# Side-chain substitutions in a minibinder against CheW

The target was the chemotaxis protein CheW from Thioalkalivibrio.

Target sequence: MSEETREPSVESVIVQLDTGSILLPRSAFLEVTTRAGAVQTDHEHADIPWLEPTLIWQDVQVPVVNVHRLLYPEHPAEDAQRRFTRLLVMQAITQPDRLPFYALEVRGTPHPVRITPQNIYAVDEADASPWAWKVKASGVTSHLLRLDAIEDRLLELSQPEAV

Starting binder sequence: MNRKEFIKKVKKLLNKLGKKNIALYLFLIEFVFDKFSKNEDPKTILDEIIKIVKEFKKKYEKK

Computed backbone of the complex, before any changes:
């Protein structure tokens, strides 16, 4: 049998932020939408600058993460001028019974890229964010999102506050 | 093995891989998404992951 001893590859996407880009596997998001959701001033998490108002998607309230603010808390983006906002509706993997979906707010449409062991490597991890690794992927410097870490944080926020 | 226990074990593995195994991290995340979307048994998935990690390390790590 001629085994398909092929090198592993991951169909992925690179998506622009206000500055830079992120890398994530294509299977991680279900769709791209252009609406963030209700523009409601919800004070429940007003102290979390990267947590945007929830999206109502398929009759479910879906938390929305402003990815640029998550990655660059000390250099906030100029959100007032960005009109290319897209929401990637993500399929959660960690605890889907509690958090089935979440959305990533990004700037632009996902661009497909195929990632192999030969075309990706970490770039200087000294200032690695808890949410991403800086990588060079298919010639592009990007941030590989640590989706499990993001999901863990969202799950912490969705717990009733212990008092 | 339930899904919660599976995810916990996989996360420990991913943390051990660190930044030197970025491709493997990405591959494993995609693999888990694919297998869970097909409702596959967590123990079977874990066994496959262990095999993938061994093969990946043999072929790509320190080569």
């Amino acid at each position: 049998m001629s085994e398909e001893t092929r090198e592993p590859s991951v169909e992925s996407v690179i998506v622009q932020l206000d500055t830079g880009s992120i890398l994530l596997p294509r299977s991680a998001f279900l769709e791209v939408t252009t609406r963030a959701g209700a523009v409601q001033t919800d004070h429940e998490h007003a102290d979390i600058p990267w947590l945007e108002p929830t999206l109502i998607w398929q009759d479910v309230q879906v938390p929305v993460v402003n990815v640029h603010r998550l990655l660059y808390p000390e250099h906030p983006a100029e959100d007032a001028q960005r009109r290319f906002t897209r929401l990637l509706v993500m399929q959660a993997i960690t605890q889907p019974d509690r958090l089935p979906f979440y959305a990533l707010e990004v700037r632009g449409t996902p661009h497909p890229v195929r990632i192999t062991p030969q075309n990706i490597y970490a770039v200087d991890e000294a200032d690695a964010s808890p949410w991403a690794w800086k990588v060079k992927a298919s010639g592009v410097t990007s941030h590989l999102l640590r989706l499990d870490a993001i999901e863990d944080r969202l799950l912490e926020l969705s717990q009733p506050e212990a008092v | 093995m339930n899904r919660k226990e599976f995810i916990k074990k996989v996360k420990k593995l991913l943390n051990k891989l660190g930044k030197k195994n970025i491709a493997l991290y990405l591959f494993l995340i995609e693999f888990v998404f694919d297998k869970f979307s097909k409702n596959e048994d967590p123990k079977t998935i874990l066994d496959e992951i262990i095999k993938i990690v061994k093969e990946f390390k043999k072929k790509y790590e320190k080569k």

All structures and binding effects described here came from computer models, not from experiments.

## R3F

In the binder's first helix, R3 rested against target P96. The R3F change decreased predicted affinity. The new ring still met P96, while binder K11 lost contact with target D148 and binder F27 gained neighbors. These mixed changes did not clearly explain the decline.

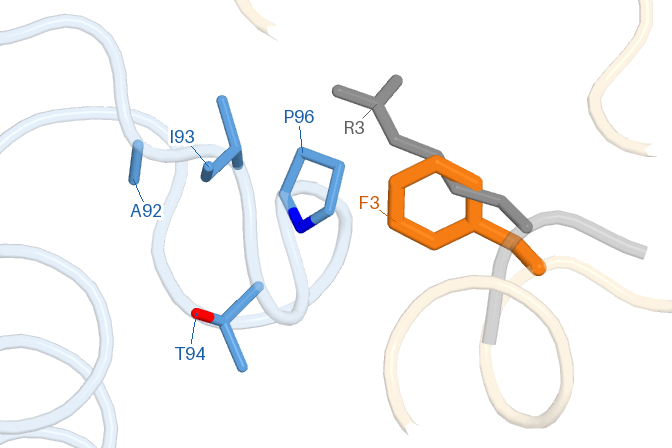
R3F near target T94 and P96, with the old side chain gray, the new one orange and target residues blue. These views use one predicted model apiece and draw its polar contacts as dashes; a bond that most other predictions lack is treated as absent in the text.

## K19F

K19, in a binder loop, touched target A122. Modelling placed K19F about level with the best design so far. The ring additionally reached target V123, E125 and W133, so a wider footprint was evidently not enough.

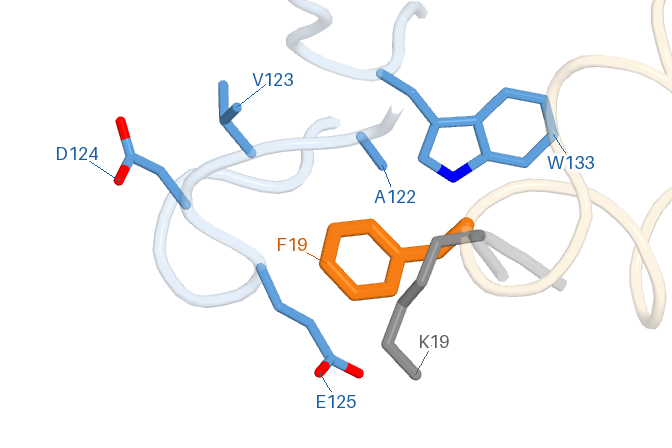
K19F beside target A122, V123, E125 and W133.

## E30Q

E30, in the binder's second helix, lay against target V10 and P25 and hydrogen-bonded to S27. E30Q left predicted affinity essentially as it was. Glutamine kept only the V10 contact, suggesting that glutamate's charge and hydrogen bond brought little net benefit.

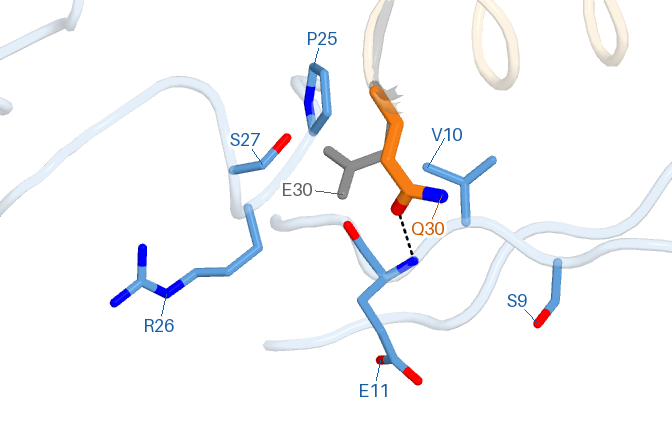
E30Q beside target V10, P25 and S27.

## R3M+I22Y

Binder R3 touched target P96, while I22, in the second helix, nestled among target I120, W133, V135 and L144. Incorporating R3M+I22Y sharply reduced predicted affinity, and the model could not place the binder reliably. Tyrosine may have been too bulky or polar for that hydrophobic patch, but neither substitution was tested alone.

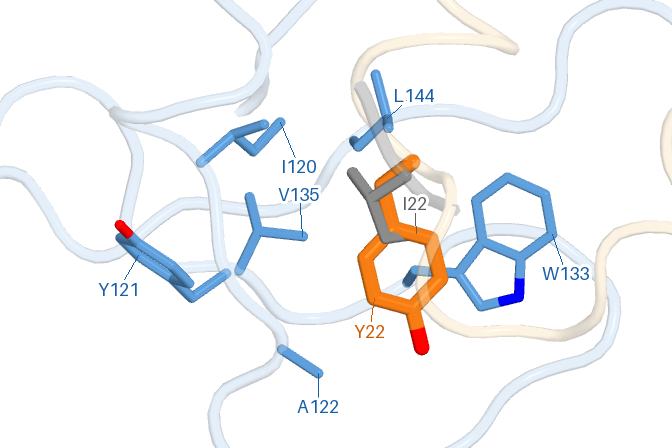
I22Y among target I120, W133, V135 and L144.

## L26M

L26, in the binder's second helix, contacted target V10, P25, I115 and L144. The L26M change did not appreciably alter predicted affinity. Methionine kept I115 and L144, and binder F27 gained target S9 and P117, perhaps offsetting the lost packing.

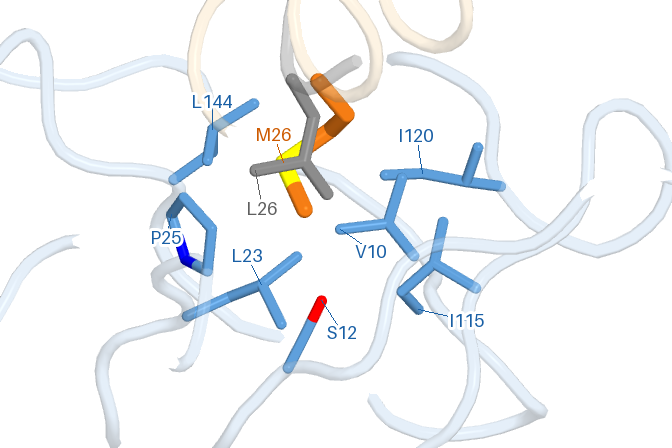
L26M among target V10, P25, I115 and L144.

## K11N+K19R

K11, in the binder's first helix, touched target D148 and formed a salt bridge with D152; binder K19 touched target A122. Predictions put K11N+K19R below the best design so far, with no dependable binding arrangement. Losing a positive charge opposite the aspartates was a plausible cause, though this variant could not separate the two substitutions.

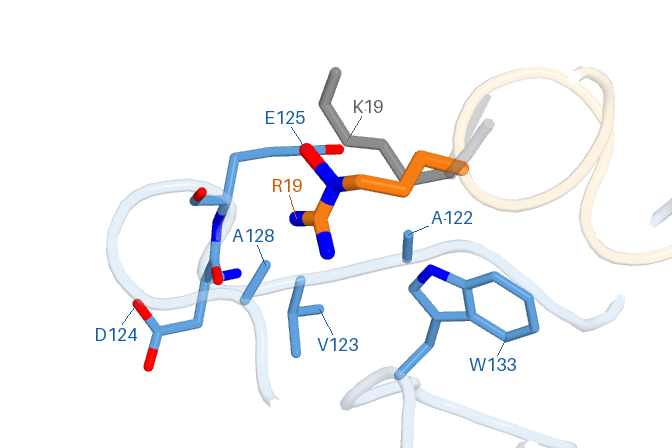
K19R near target A122, E125 and W133.

## V32L

V32, in the binder's second helix, only grazed target I93. V32L left computed affinity much the same. Leucine made no lasting contact with the target, as might be expected at the fringe of an interface.

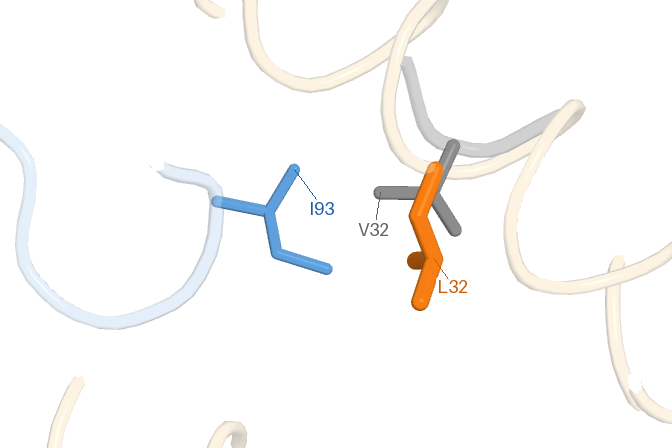
V32L near target I93.

## F27Y+F33W

In the binder's second helix, F27 touched target P8 and V10, and F33 met S27, A28, Q91, I93 and L147. Incorporating F27Y+F33W made little difference to predicted affinity. Tyrosine kept both partners, while tryptophan retained A28, I93 and L147 and hydrogen-bonded to the Q91 backbone. Both sites seemed to have room for a larger aromatic group.

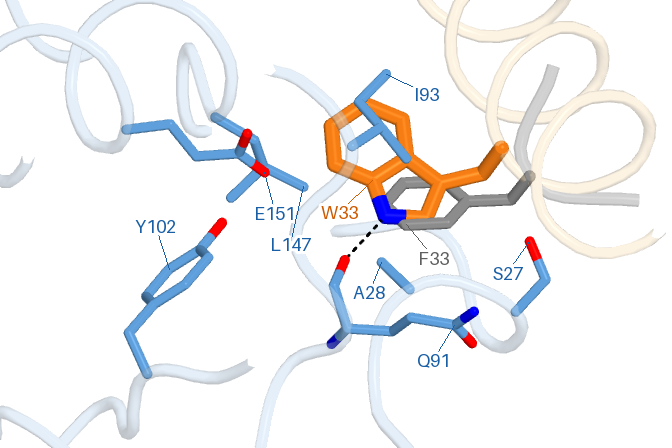
F33W among target A28, Q91, I93 and L147.

## K19R

This time binder K19, which touched target A122, was replaced alone. The K19R change left modelled affinity about the same, although arginine also reached target E125 and W133. That pointed to K11N as the likelier cause of the earlier pair's decline.

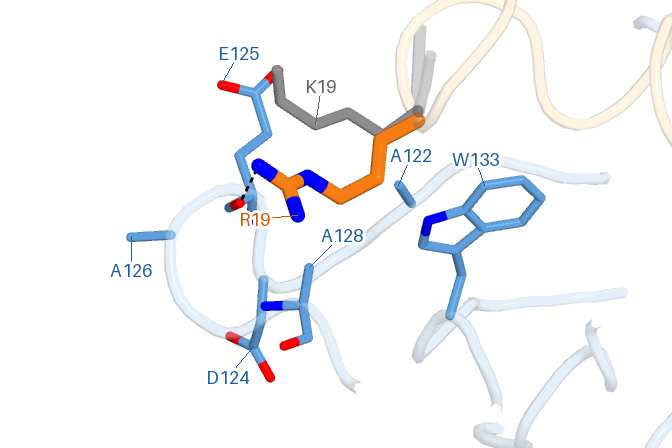
K19R beside target A122, E125 and W133.

## F27M

Binder F27 lay against target P8 and V10. Modelling ranked F27M roughly alongside the best design so far. Methionine preserved both contacts, suggesting that this spot did not require a ring.

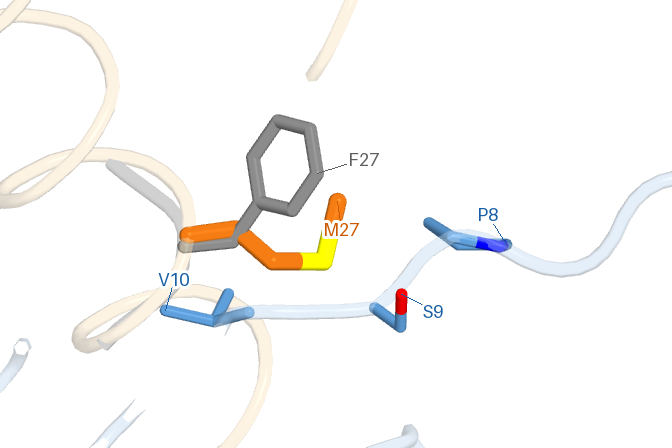
F27M beside target P8 and V10.

## E30D

Binder E30 touched target V10 and P25 and hydrogen-bonded to S27. E30D improved predicted affinity and was carried forward. Aspartate kept those interactions and added a backbone-mediated hydrogen bond with S27. Binder K11 also gained a hydrogen bond to target T94, and binder F27 reached target S9 and T116. The shorter side chain may have let the helix settle more snugly.

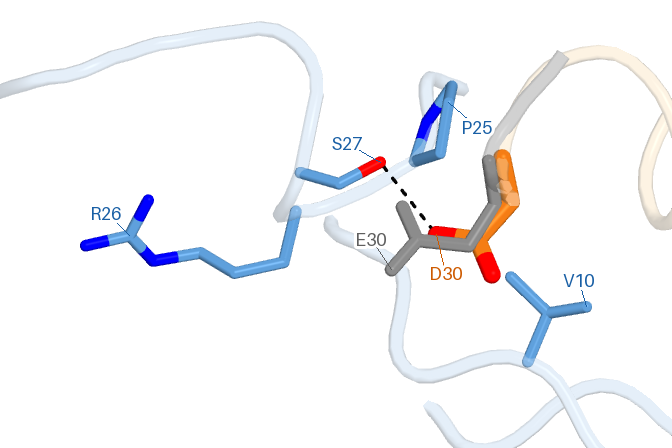
E30D beside target V10, P25 and S27.

## F27L+F33M

Binder F27 now covered target P8, S9, V10, T116 and P117, while binder F33 touched target S27, A28, I93 and L147. Incorporating F27L+F33M hardly altered predicted affinity. Leucine kept only P8 and V10; methionine lost L147 but gained a backbone-mediated hydrogen bond with Q91. Nonaromatic hydrophobic side chains apparently sufficed in this arrangement.

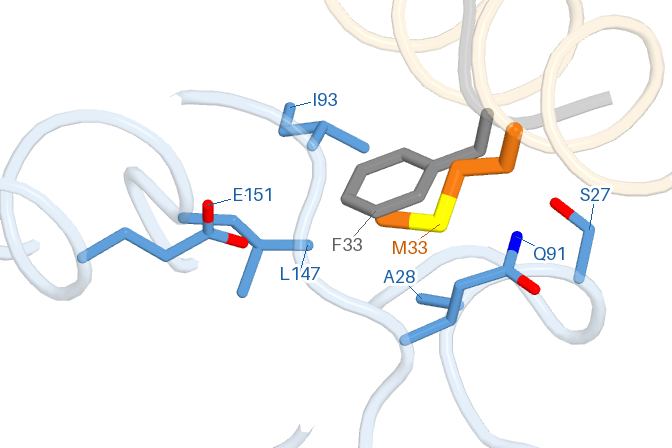
F33M near target S27, A28, Q91 and I93.

## A23M+D30F

In the binder's second helix, A23 touched target P117, and D30 met target V10, P25 and S27. The A23M+D30F change greatly increased predicted affinity, and both substitutions were carried forward.

The binder shifted on the target. M23 met target Y121, while F30 settled among target V10, S12, L23, L24, P25, I115 and L144. Binder K4 took over from K11 in the salt bridge to target D152. Burying a ring instead of a charge in this largely hydrophobic pocket was a likely benefit, but this variant alone could not apportion the credit.

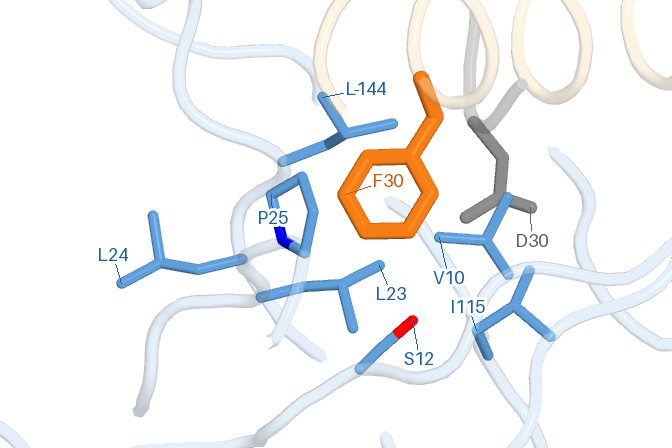
D30F among target V10, L23, P25, I115 and L144, with the old binder laid onto the new pose.

## I7M+I29E

I7, in the binder's first helix, now rested on target D148, and I29, in the second, on target W133. Predictions placed I7M+I29E far below the best design so far. Methionine only brushed D148. Glutamate hydrogen-bonded to W133 but brought its negative charge close to D148. Repulsion and lost packing could both have contributed; neither substitution was isolated.

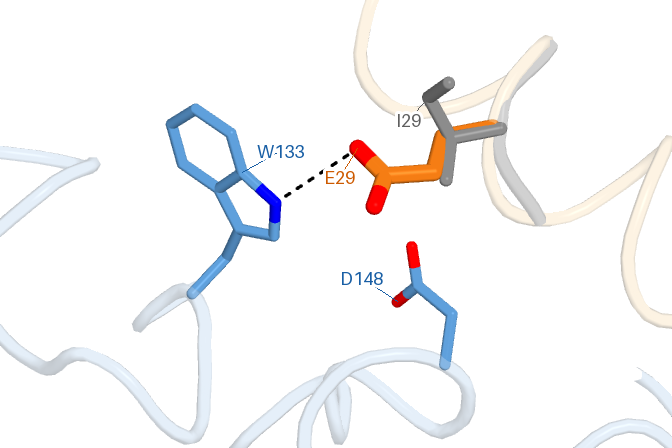
I29E near target W133 and D148.

## F27M+F30R

Binder F27 spanned target P8, S9, V10, I115, T116 and P117, and binder F30 filled the hydrophobic pocket. F27M+F30R severely weakened predicted affinity. The binder shifted, leaving methionine with P8 and V10, and arginine with only V10 and P25. F30R was the stronger suspect, although F27M had been tolerated only in an earlier design.

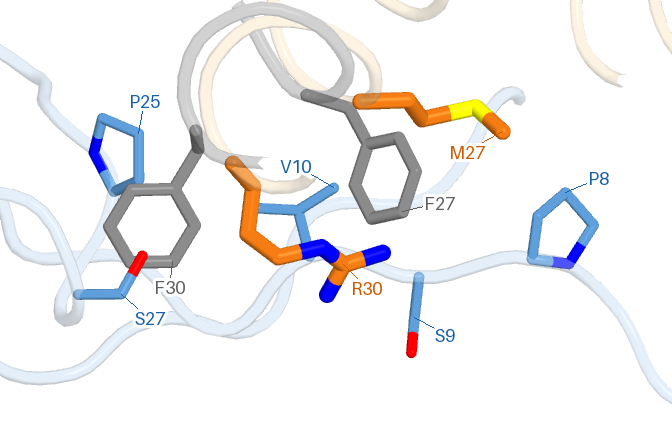
F27M+F30R near target P8, V10 and P25, with the old binder laid onto the new pose.

## F30E

Binder F30 contacted target V10, S12, L23, L24, P25, I115 and L144. Incorporating F30E, which restored the starting residue, greatly reduced predicted affinity. The binder sat differently, and glutamate touched only V10. Since binder M23 remained, A23M evidently could not deliver the earlier gain without F30.

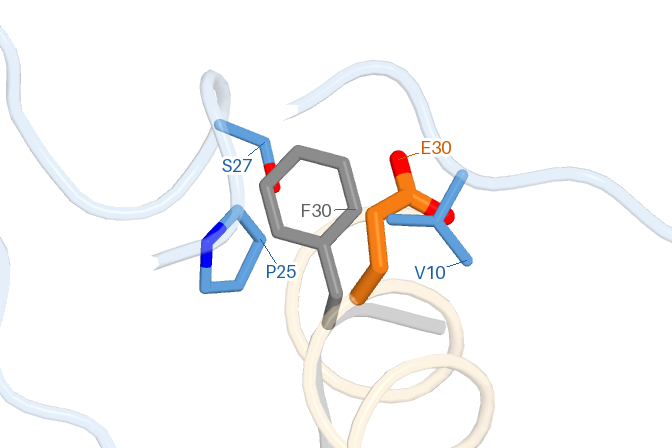
F30E near target V10, P25 and S27, with the old binder laid onto the new pose.

## F30R

Binder F30, seated in the same pocket, was next replaced by arginine alone. The F30R change steeply decreased predicted affinity. In a different binding arrangement, arginine touched target V10 and P25 and hydrogen-bonded to the S9 backbone, but missed L23, I115 and L144. Neither charge appeared able to replace the ring's hydrophobic packing.

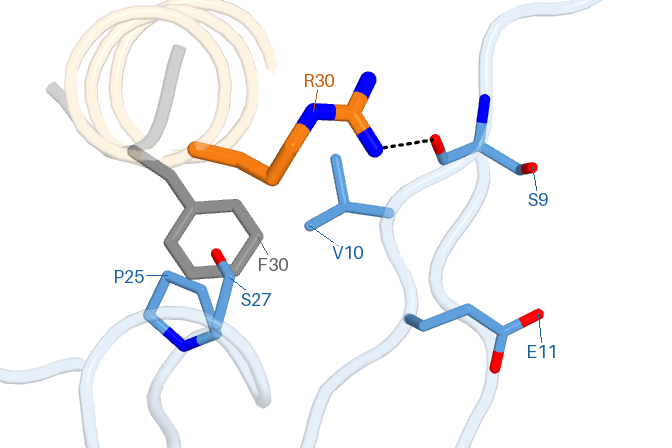
F30R near target S9, V10 and P25, with the old binder laid onto the new pose.

## The resulting design and what CheW favored

The best design overall carried A23M+E30F, reached by way of E30D. It ranked far above the start in predicted binding, and its interface was modelled with confidence.

Final binder sequence: MNRKEFIKKVKKLLNKLGKKNIMLYLFLIFFVFDKFSKNEDPKTILDEIIKIVKEFKKKYEKK

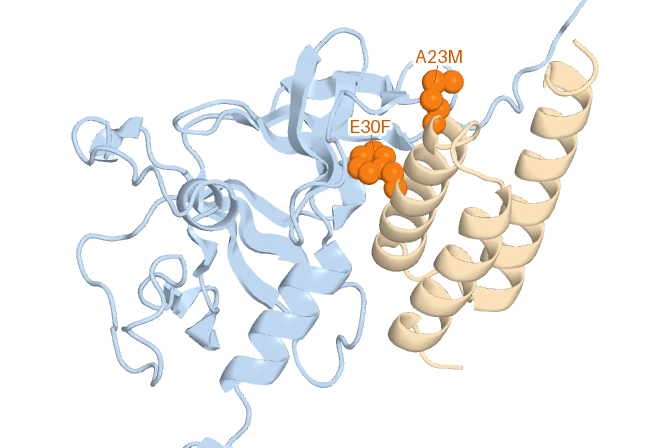
The final complex, with the target pale blue, the binder pale orange and side chains differing from the start as orange spheres.

Above all, the predictions favored phenylalanine at binder position 30, in the pocket lined by target V10, L23, P25, I115 and L144. It was accompanied by binder M23 against target Y121, whose own contribution remained uncertain.

Hydrophobic side chains along the binder's second helix carried much of the remaining interface: I22, Y25, L26 and I29 over target A122 and W133, F27 against target P8 and V10, and F33 near target I93 and L147. Positions 26, 27 and 33 accepted other largely nonpolar residues before the binder shifted, while substitutions at 19 and 32 offered no predicted gain.

Polar contacts completed the modelled interface. Binder D34 hydrogen-bonded to target S27, and binder K4 and K11 paired with target D152 and D148, respectively, suggesting that this side should stay positively charged. The predictions argued against a charge in the F30 pocket and against phenylalanine at binder position 3. More tentatively, since the evidence came from paired substitutions, they disfavored tyrosine at 22, loss of the lysine at 11, and an acidic side chain facing target D148.